A binder for the IS66 family transposase of Bradyrhizobium faces a mixed chemical problem. The site is helical, and its leucines, methionines and phenylalanines lie among acidic and basic side chains. Covering nonpolar surface is generally favorable, but burying a charged group costs it its water, so the binder must offer polar partners in return.

The target sequence, possibly a single domain of the protein, was: MKDLRLRLEKLRSDARDFTLMSQQATDVEKRELFRRMADELAIEALELEQIVKQKGQSDPGEQHEVVEFKPSSQRKRG

The starting binder, a nanobody of 125 residues, was: QVQLQESGGGLVQPGGSLRLSCAASGFDFSLYGMSWVRQAPGEGREWVSYIGAFTGSTYYADSVKGRFTIARDNVKNTLYLLMDSLKSDDTAVYYCARILSMHAAAGDLSGIDVWGQGTQVTVSS

Structure prediction before any mutation:
């Protein structure tokens, strides 16, 4: 769980970094590459976020006062 | 114990092909982006390719684009590198790598948190 949350933070940070790198790139091919990488990392972060939320909700000791925006039917990964 | 173990290296003539494999254990392989990195004799390590965990999108260094293909099999927990049209410049130790940060693809290899032992690829006539 801790390892996955750290990884999620890194994915989000990378998505922001590659967005900035795309905006600063002067080479069209690098600009497009960095934009594409930023978009992919954002998707990867969203998918991992769902896994992290599901594990947090399925852990009885950690579910107390958890926000109810996650229906029980979301047990499956993404 | 998190481990990555490469295989499939060898001696091949220019223009030849090889397939590298990397067996992953000790972690949920399906949740991690993976890369290949190589180190030519007397040189630093060079990022080669990446494949995403969820999207399956692939990215390549310019030096190998069009000749190398990265693939993954999440059922077998195995990463592959299919190398075609090999050149002497491709001679290197090839490492399987688990990606923590995609800055590895921009040359910052501190974004790799797990490394394999490496497999030697030698392209020689």
């Amino acid at each position: 769980m801790k390892d996955l949350r750290l990884r999620l933070e890194k994915l989000r940070s990378d998505a922001r970094d590659f967005t900035l790198m795309s905006q600063q790139a002067t080479d069209v091919e690098k600009r497009e590459l960095f934009r594409r990488m930023a978009d992919e990392l954002a998707i990867e972060a969203l998918e991992l976020e769902q896994i992290v939320k599901q594990k947090g909700q399925s852990d009885p000791g950690e579910q107390h006062e958890v926000v109810e925006f996650k229906p029980s039917s979301q047990r499956k990964r993404g | 114990q998190v481990q990555l173990q490469e295989s499939g290296g060898g001696l091949v003539q220019p223009g030849g092909s090889l397939r590298l494999s990397c067996a992953a254990s000790g972690f949920d392989f399906s949740l991690y982006g993976m890369s290949w990195v190589r180190q030519a004799p007397g040189e630093g390590r060079e990022w080669v390719s990446y494949i995403g965990a969820f999207t399956g999108s692939t990215y390549y260094a310019d030096s190998v684009k069009g000749r190398f293909t990265i693939a993954r099999d999440n059922v077998k927990n195995t990463l592959y590198l299919l190398m075609d049209s090999l050149k002497s410049d491709d001679t290197a130790v090839y490492y399987c790598a688990r990606i923590l940060s995609m800055h590895a693809a921009a040359g910052d290899l501190s974004g790799i948190d797990v490394w394999g032992q490496g497999t030697q690829v030698t392209v020689s006539s």

All structures and binding outcomes here were computed, and none has been measured. Residues are numbered sequentially along each chain, without an antibody numbering scheme.

In the starting model, the binder's CDR1 placed L31 against target L4 and Y32 against target R7. CDR2 hydrogen-bonded to target E40 and E44, while CDR3 hydrogen-bonded to target D14 and D17. Each variant was made from the best design so far, the incumbent, and compared with it.

A106→L in the binder gave what was likely a far better binder than the starting design. The alanine, in CDR3, had only grazed target M21, whereas leucine rested against both F18 and M21. The longer side chain presumably covered a nonpolar patch that a methyl group could hardly reach. This variant became the incumbent.

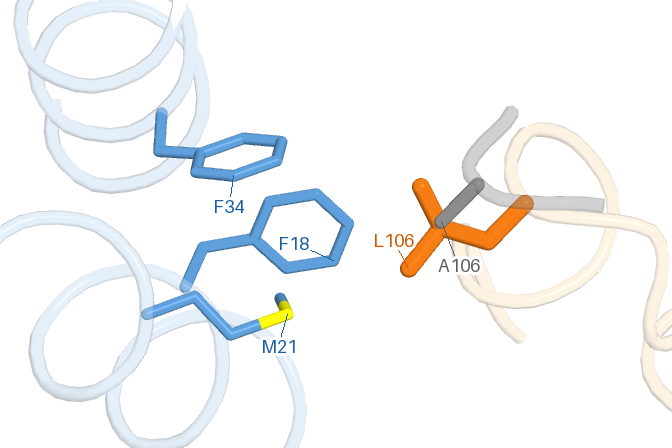
A106→L is shown with target F18, M21 and F34, with the old side chain gray, the new one orange and target residues blue. The close-ups each come from a single predicted structure, whose polar contacts are dashed; the description keeps to bonds found in a majority of the models.

The predicted effect on affinity of F54→Y with T55→N was strongly detrimental. In CDR2, F54 had lain against target E44, E47, L48 and I51, and T55 had hydrogen-bonded to E40 and E44 while touching I43. The variant could not be placed reliably on the target. An added hydroxyl near nonpolar residues or an amide in place of threonine could each have spoiled the fit, and the pair was dropped.

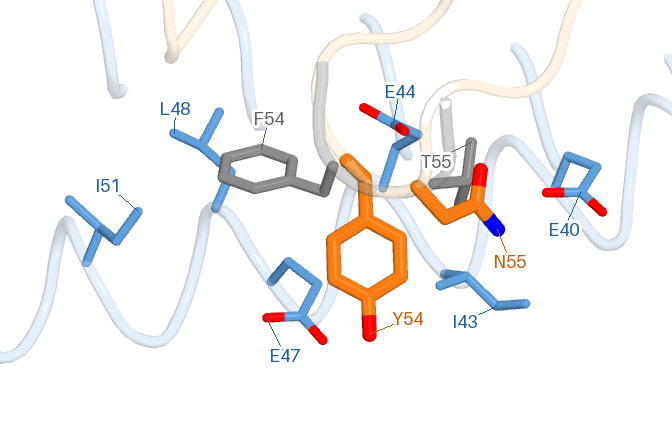
F54→Y and T55→N are laid onto the earlier pose, beside target E40, I43, E44, E47, L48 and I51.

Modeling suggested that T55→S with L100→D greatly loosened binding, and the incumbent stayed. No dependable pose emerged. Serine kept the hydroxyl of binder T55 but lacked its methyl group, while aspartate replaced a CDR3 leucine that had leaned on target K10. An acid beside a lysine may look attractive, but much of a lysine is hydrocarbon, which leucine can cover. Either substitution could have been responsible.

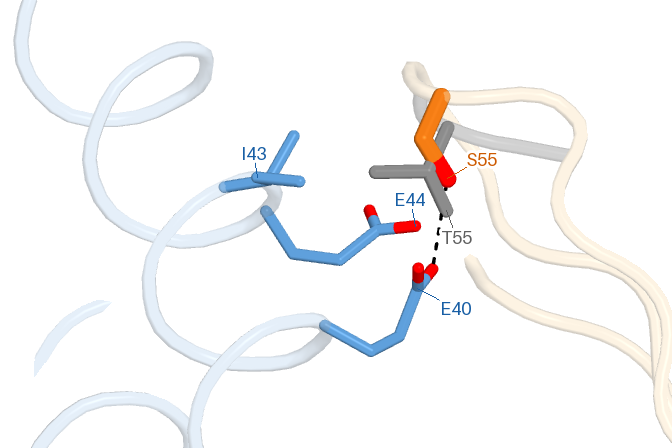
T55→S is shown with target E40, I43 and E44.

When introduced together, L31→E and L106→I were predicted to impair binding severely. In the incumbent, binder L31 touched target L4 and I51 and made a backbone hydrogen bond to R7. The variant sat in a different pose, with E31 touching target L33 and forming a salt bridge and a backbone hydrogen bond with R36. Binder residue 106 had left target F18 and M21 for I43 and E47. The new salt bridge apparently did not compensate for the arrangement lost, and neither substitution was kept.

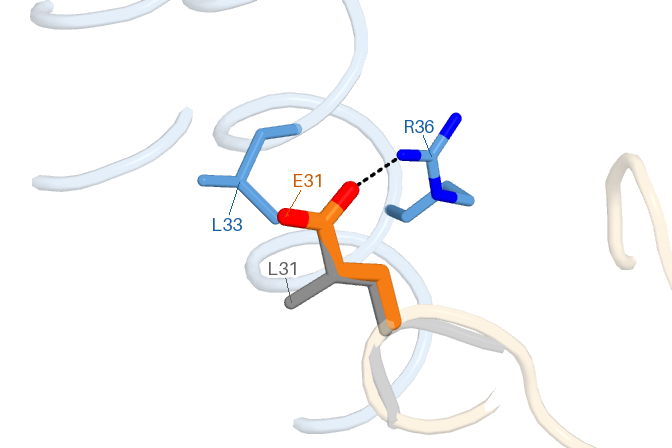
L31→E is shown near target L33 and R36, with the old binder laid onto the new pose.

Edited by M102→W, the binder was expected to hold the target much less strongly. M102, in CDR3, had fitted against target F18 and L41 while its backbone hydrogen-bonded to D14. With tryptophan there was no trustworthy model of the complex. A rigid double ring was probably unable to follow the path of the slim, flexible methionine, which was retained.

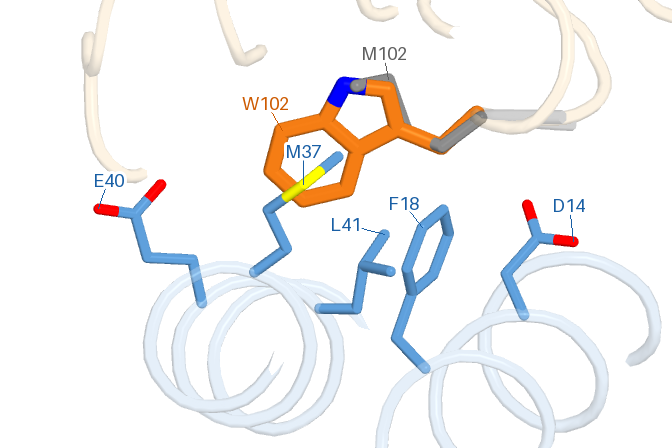
M102→W is shown with target D14, F18, M37, E40 and L41.

L31→M with T55→K likely made a far poorer binder than the incumbent and was set aside. Its position on the target was uncertain. Methionine was a fairly conservative replacement for the leucine beside target L4 and I51. Lysine offered a charge complementary to target E40 and E44, but removed the short hydroxyl side chain that had bonded to both. That made lysine the likelier cause, although the pairing left the question open.

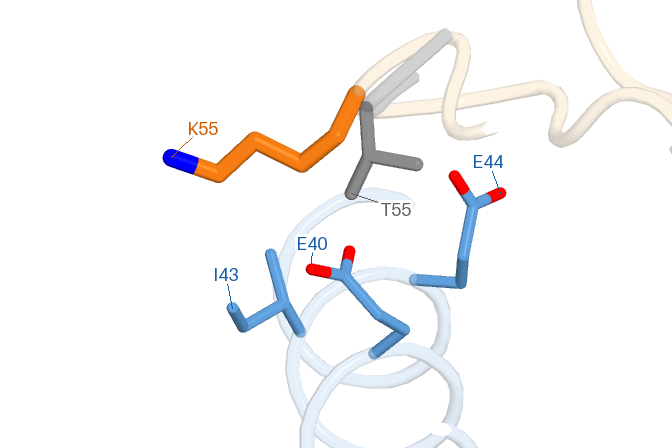
T55→K is laid onto the earlier pose, beside target E40, I43 and E44.

The computed effect of T55→Q alone on affinity was detrimental. The pose shifted, and glutamine kept only the contact with target I43, giving up the hydrogen bonds to E40 and E44. Glutamine can donate hydrogen bonds too, so the result suggested that the position of the donor mattered, and threonine holds its hydroxyl close to the backbone. T55 stayed.

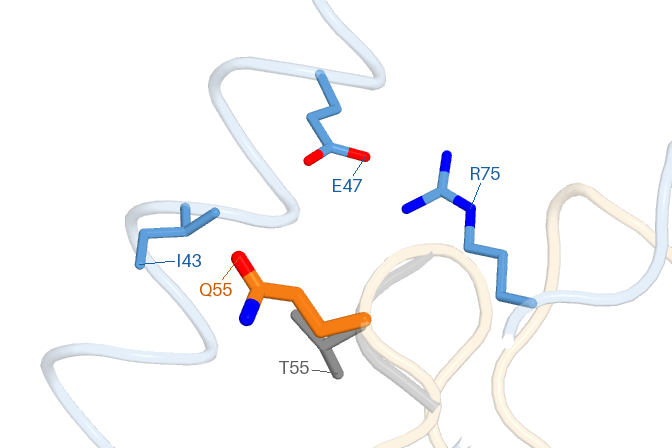
T55→Q is shown with target I43, E47 and R75, with the old binder laid onto the new pose.

The modeled complex suggested that S101→T loosened binding sharply. This CDR3 serine had hydrogen-bonded to target D14. The variant adopted another pose, in which threonine merely brushed target D39. Although the hydroxyl survived, the extra methyl group may have crowded the site or altered the loop's shape. The incumbent kept its serine.

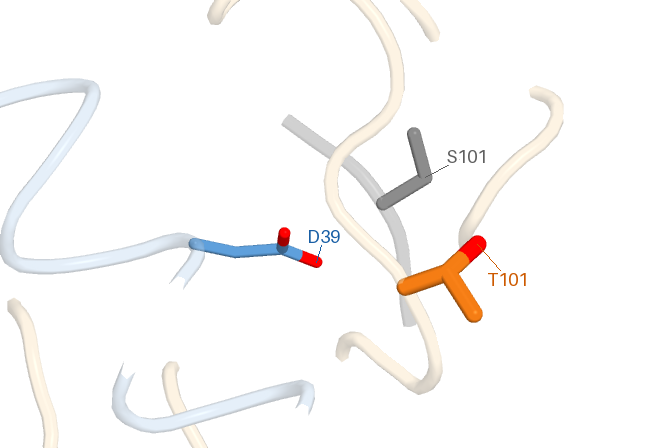
S101→T is shown near target D39, with the old binder laid onto the new pose.

When introduced into the binder, L31→Y and A105→V improved predicted binding. Y31 preserved the leucine's contacts with target L4, R7 and I51 and extended to L48 and K55. In CDR3, V105 lightly touched target M37, where alanine had made no lasting contact. Elsewhere, binder Y59 gained a hydrogen bond to target E40 as T55 lost its own, and binder M102 settled against target D14 and M37. The broad tyrosine ring was a plausible contributor, but the credit could not be divided. Both substitutions entered the incumbent.

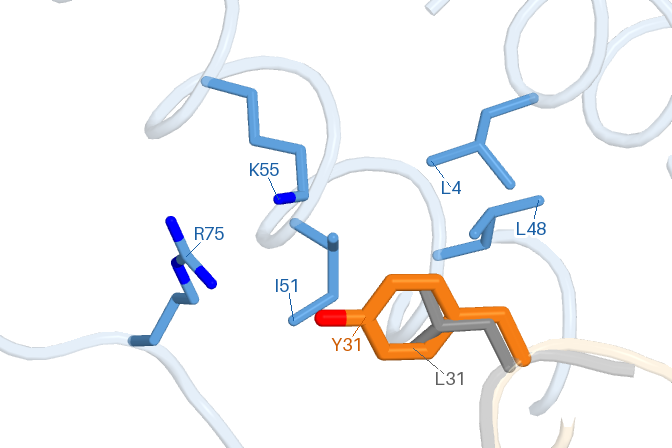
L31→Y is shown with target L4, L48, I51, K55 and R75.

With G52→Y, the binder was expected to bind less strongly. The CDR2 glycine had scarcely reached target E44, whereas tyrosine lay against E40, L41 and E44 and hydrogen-bonded to the backbone of M37. However, binder T55 lost its packing and side-chain hydrogen bond with target E44, bonding to E40 instead, and binder Y59 lost its bond to E40. The disturbance to these neighbors seemingly outweighed the new contacts, and glycine remained.

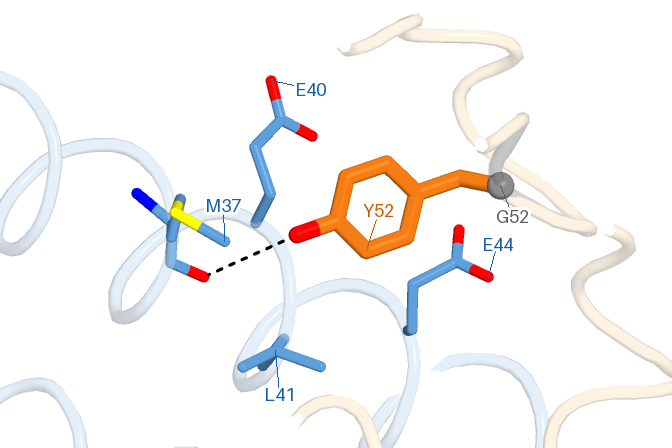
G52→Y is shown with target M37, E40, L41 and E44.

L106→G likely yielded a much poorer binder than the incumbent and was not kept. Glycine made no persistent contact where leucine had covered target F18 and M21, and it may also have made CDR3 more flexible. Together with the earlier comparison to alanine, this pointed to the value of a sizable nonpolar side chain here.

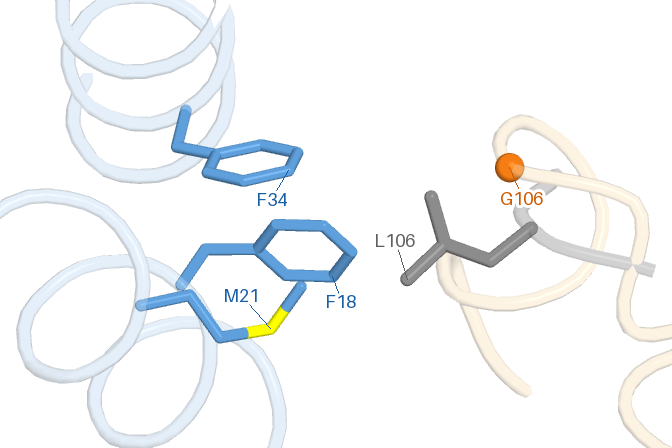
L106→G is shown with target F18, M21 and F34.

For G111→A, essentially no effect on affinity was expected. Neither residue at this CDR3 position engaged the target consistently. Binder M102 lost its contact with target M37, evidently at little cost. With no clear advantage to the variant, the incumbent stood.

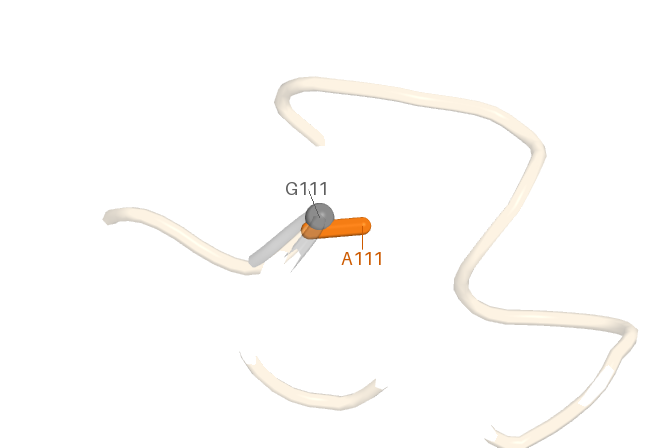
G111→A is shown with no target residue near enough to be drawn.

Modeling indicated that M102→P greatly loosened binding, and the variant was discarded. Methionine had contacted target D14, F18, M37 and L41, and no reliable pose was found for proline. Proline is shorter, restricts the backbone and lacks an amide hydrogen, so it probably sacrificed both the packing and the backbone hydrogen bond to D14.

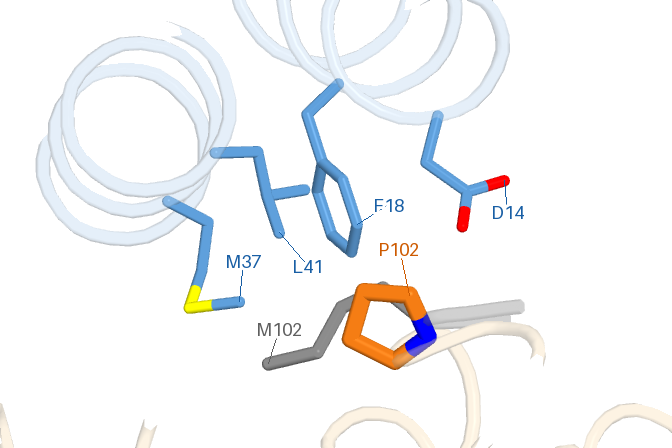
M102→P is shown with target D14, F18, M37 and L41.

Introduced as a pair, S101→K and V105→F were computed to impair binding heavily, leaving the incumbent unchanged. The complex could not be modeled with confidence. Lysine replaced the small hydroxyl that had bonded to target D14 and might have been repelled by nearby K10. Phenylalanine added bulk where valine had just reached target M37. Their effects could not be separated.

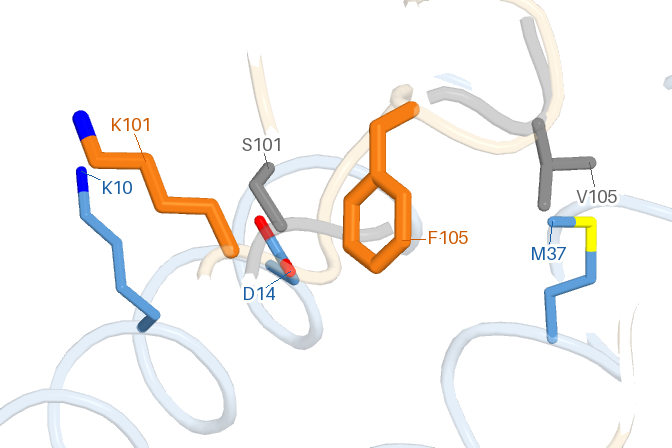
S101→K and V105→F are laid onto the earlier pose, beside target K10, D14 and M37.

Edited by G33→A, the binder was predicted to bind more strongly. Both glycine and alanine at this CDR1 position made only glancing contact with target R7, so the contacts did not explain the gain. Alanine allows fewer backbone conformations and may have steadied the loop. The substitution was carried forward.

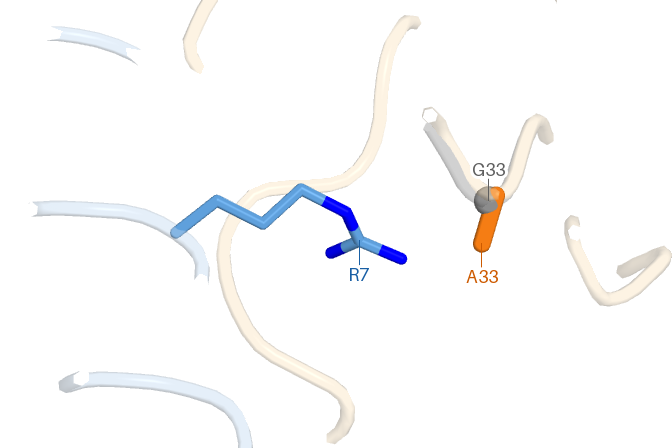
G33→A is shown with target R7.

Y31→H likely gave a poorer binder than the incumbent. Histidine kept the backbone hydrogen bond to target R7 and the contact with I51, but lost L4 and K55. Binder Y32, L100 and M102 also lost packing against target L4, L6 and D14, respectively, while binder V105 and L106 gained it against target M37 and F34. The smaller, more polar ring seemed less able to span this end of the site, and tyrosine stayed.

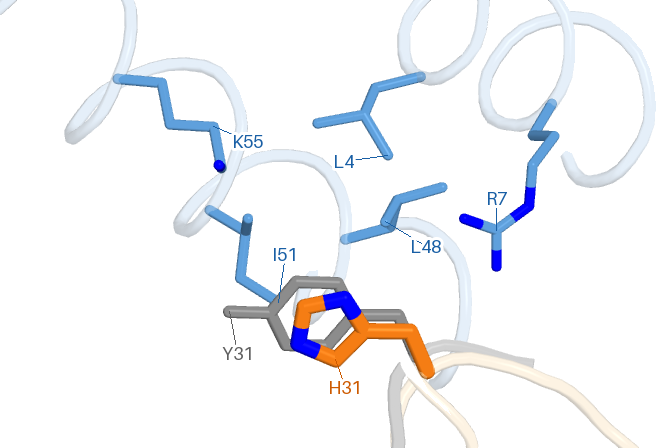
Y31→H is shown with target L4, R7, L48, I51 and K55.

The best design overall carried L31→Y, G33→A, A105→V and A106→L. Its interface was modeled with confidence, and it was predicted to bind far better than the start.

Its sequence was: QVQLQESGGGLVQPGGSLRLSCAASGFDFSYYAMSWVRQAPGEGREWVSYIGAFTGSTYYADSVKGRFTIARDNVKNTLYLLMDSLKSDDTAVYYCARILSMHAVLGDLSGIDVWGQGTQVTVSS

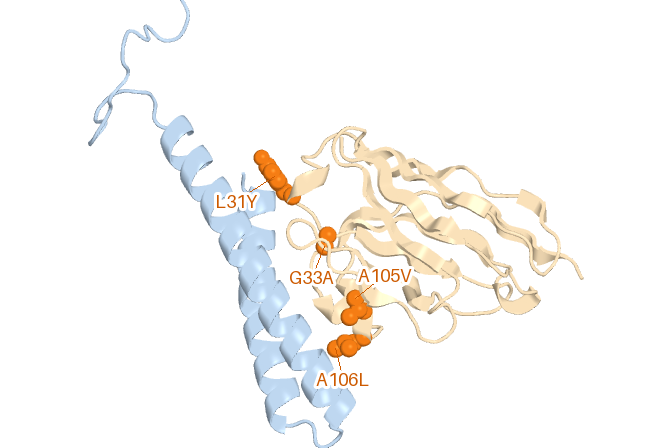
The whole final complex is shown with the target pale blue, the binder pale orange and the side chains that differ from the start as orange spheres.

For this target, the predictions favored substantial side chains over the nonpolar patches. Binder position 106 did best with leucine on target F18 and M21, and position 102 with flexible methionine among F18, M37 and L41. Tyrosine at binder position 31 spanned target L4, I51 and K55, while binder F54 covered L48 and I51 and binder L100 lay along L6, R7 and K10. Alanine was preferred to glycine at position 33, whereas the contribution of V105 was never isolated.

At the target's carboxylates, the favored designs relied on well-placed hydrogen bonds. Binder T55, S57, Y59 and the CDR2 backbone served target E40 and E44, binder S101 and the M102 backbone served D14, and binder H103 served D17. The predictions argued for keeping threonine at 55 and serine at 101, and against larger side chains at either, tyrosine at 52, tryptophan or proline at 102, histidine at 31, and a very small residue at 106.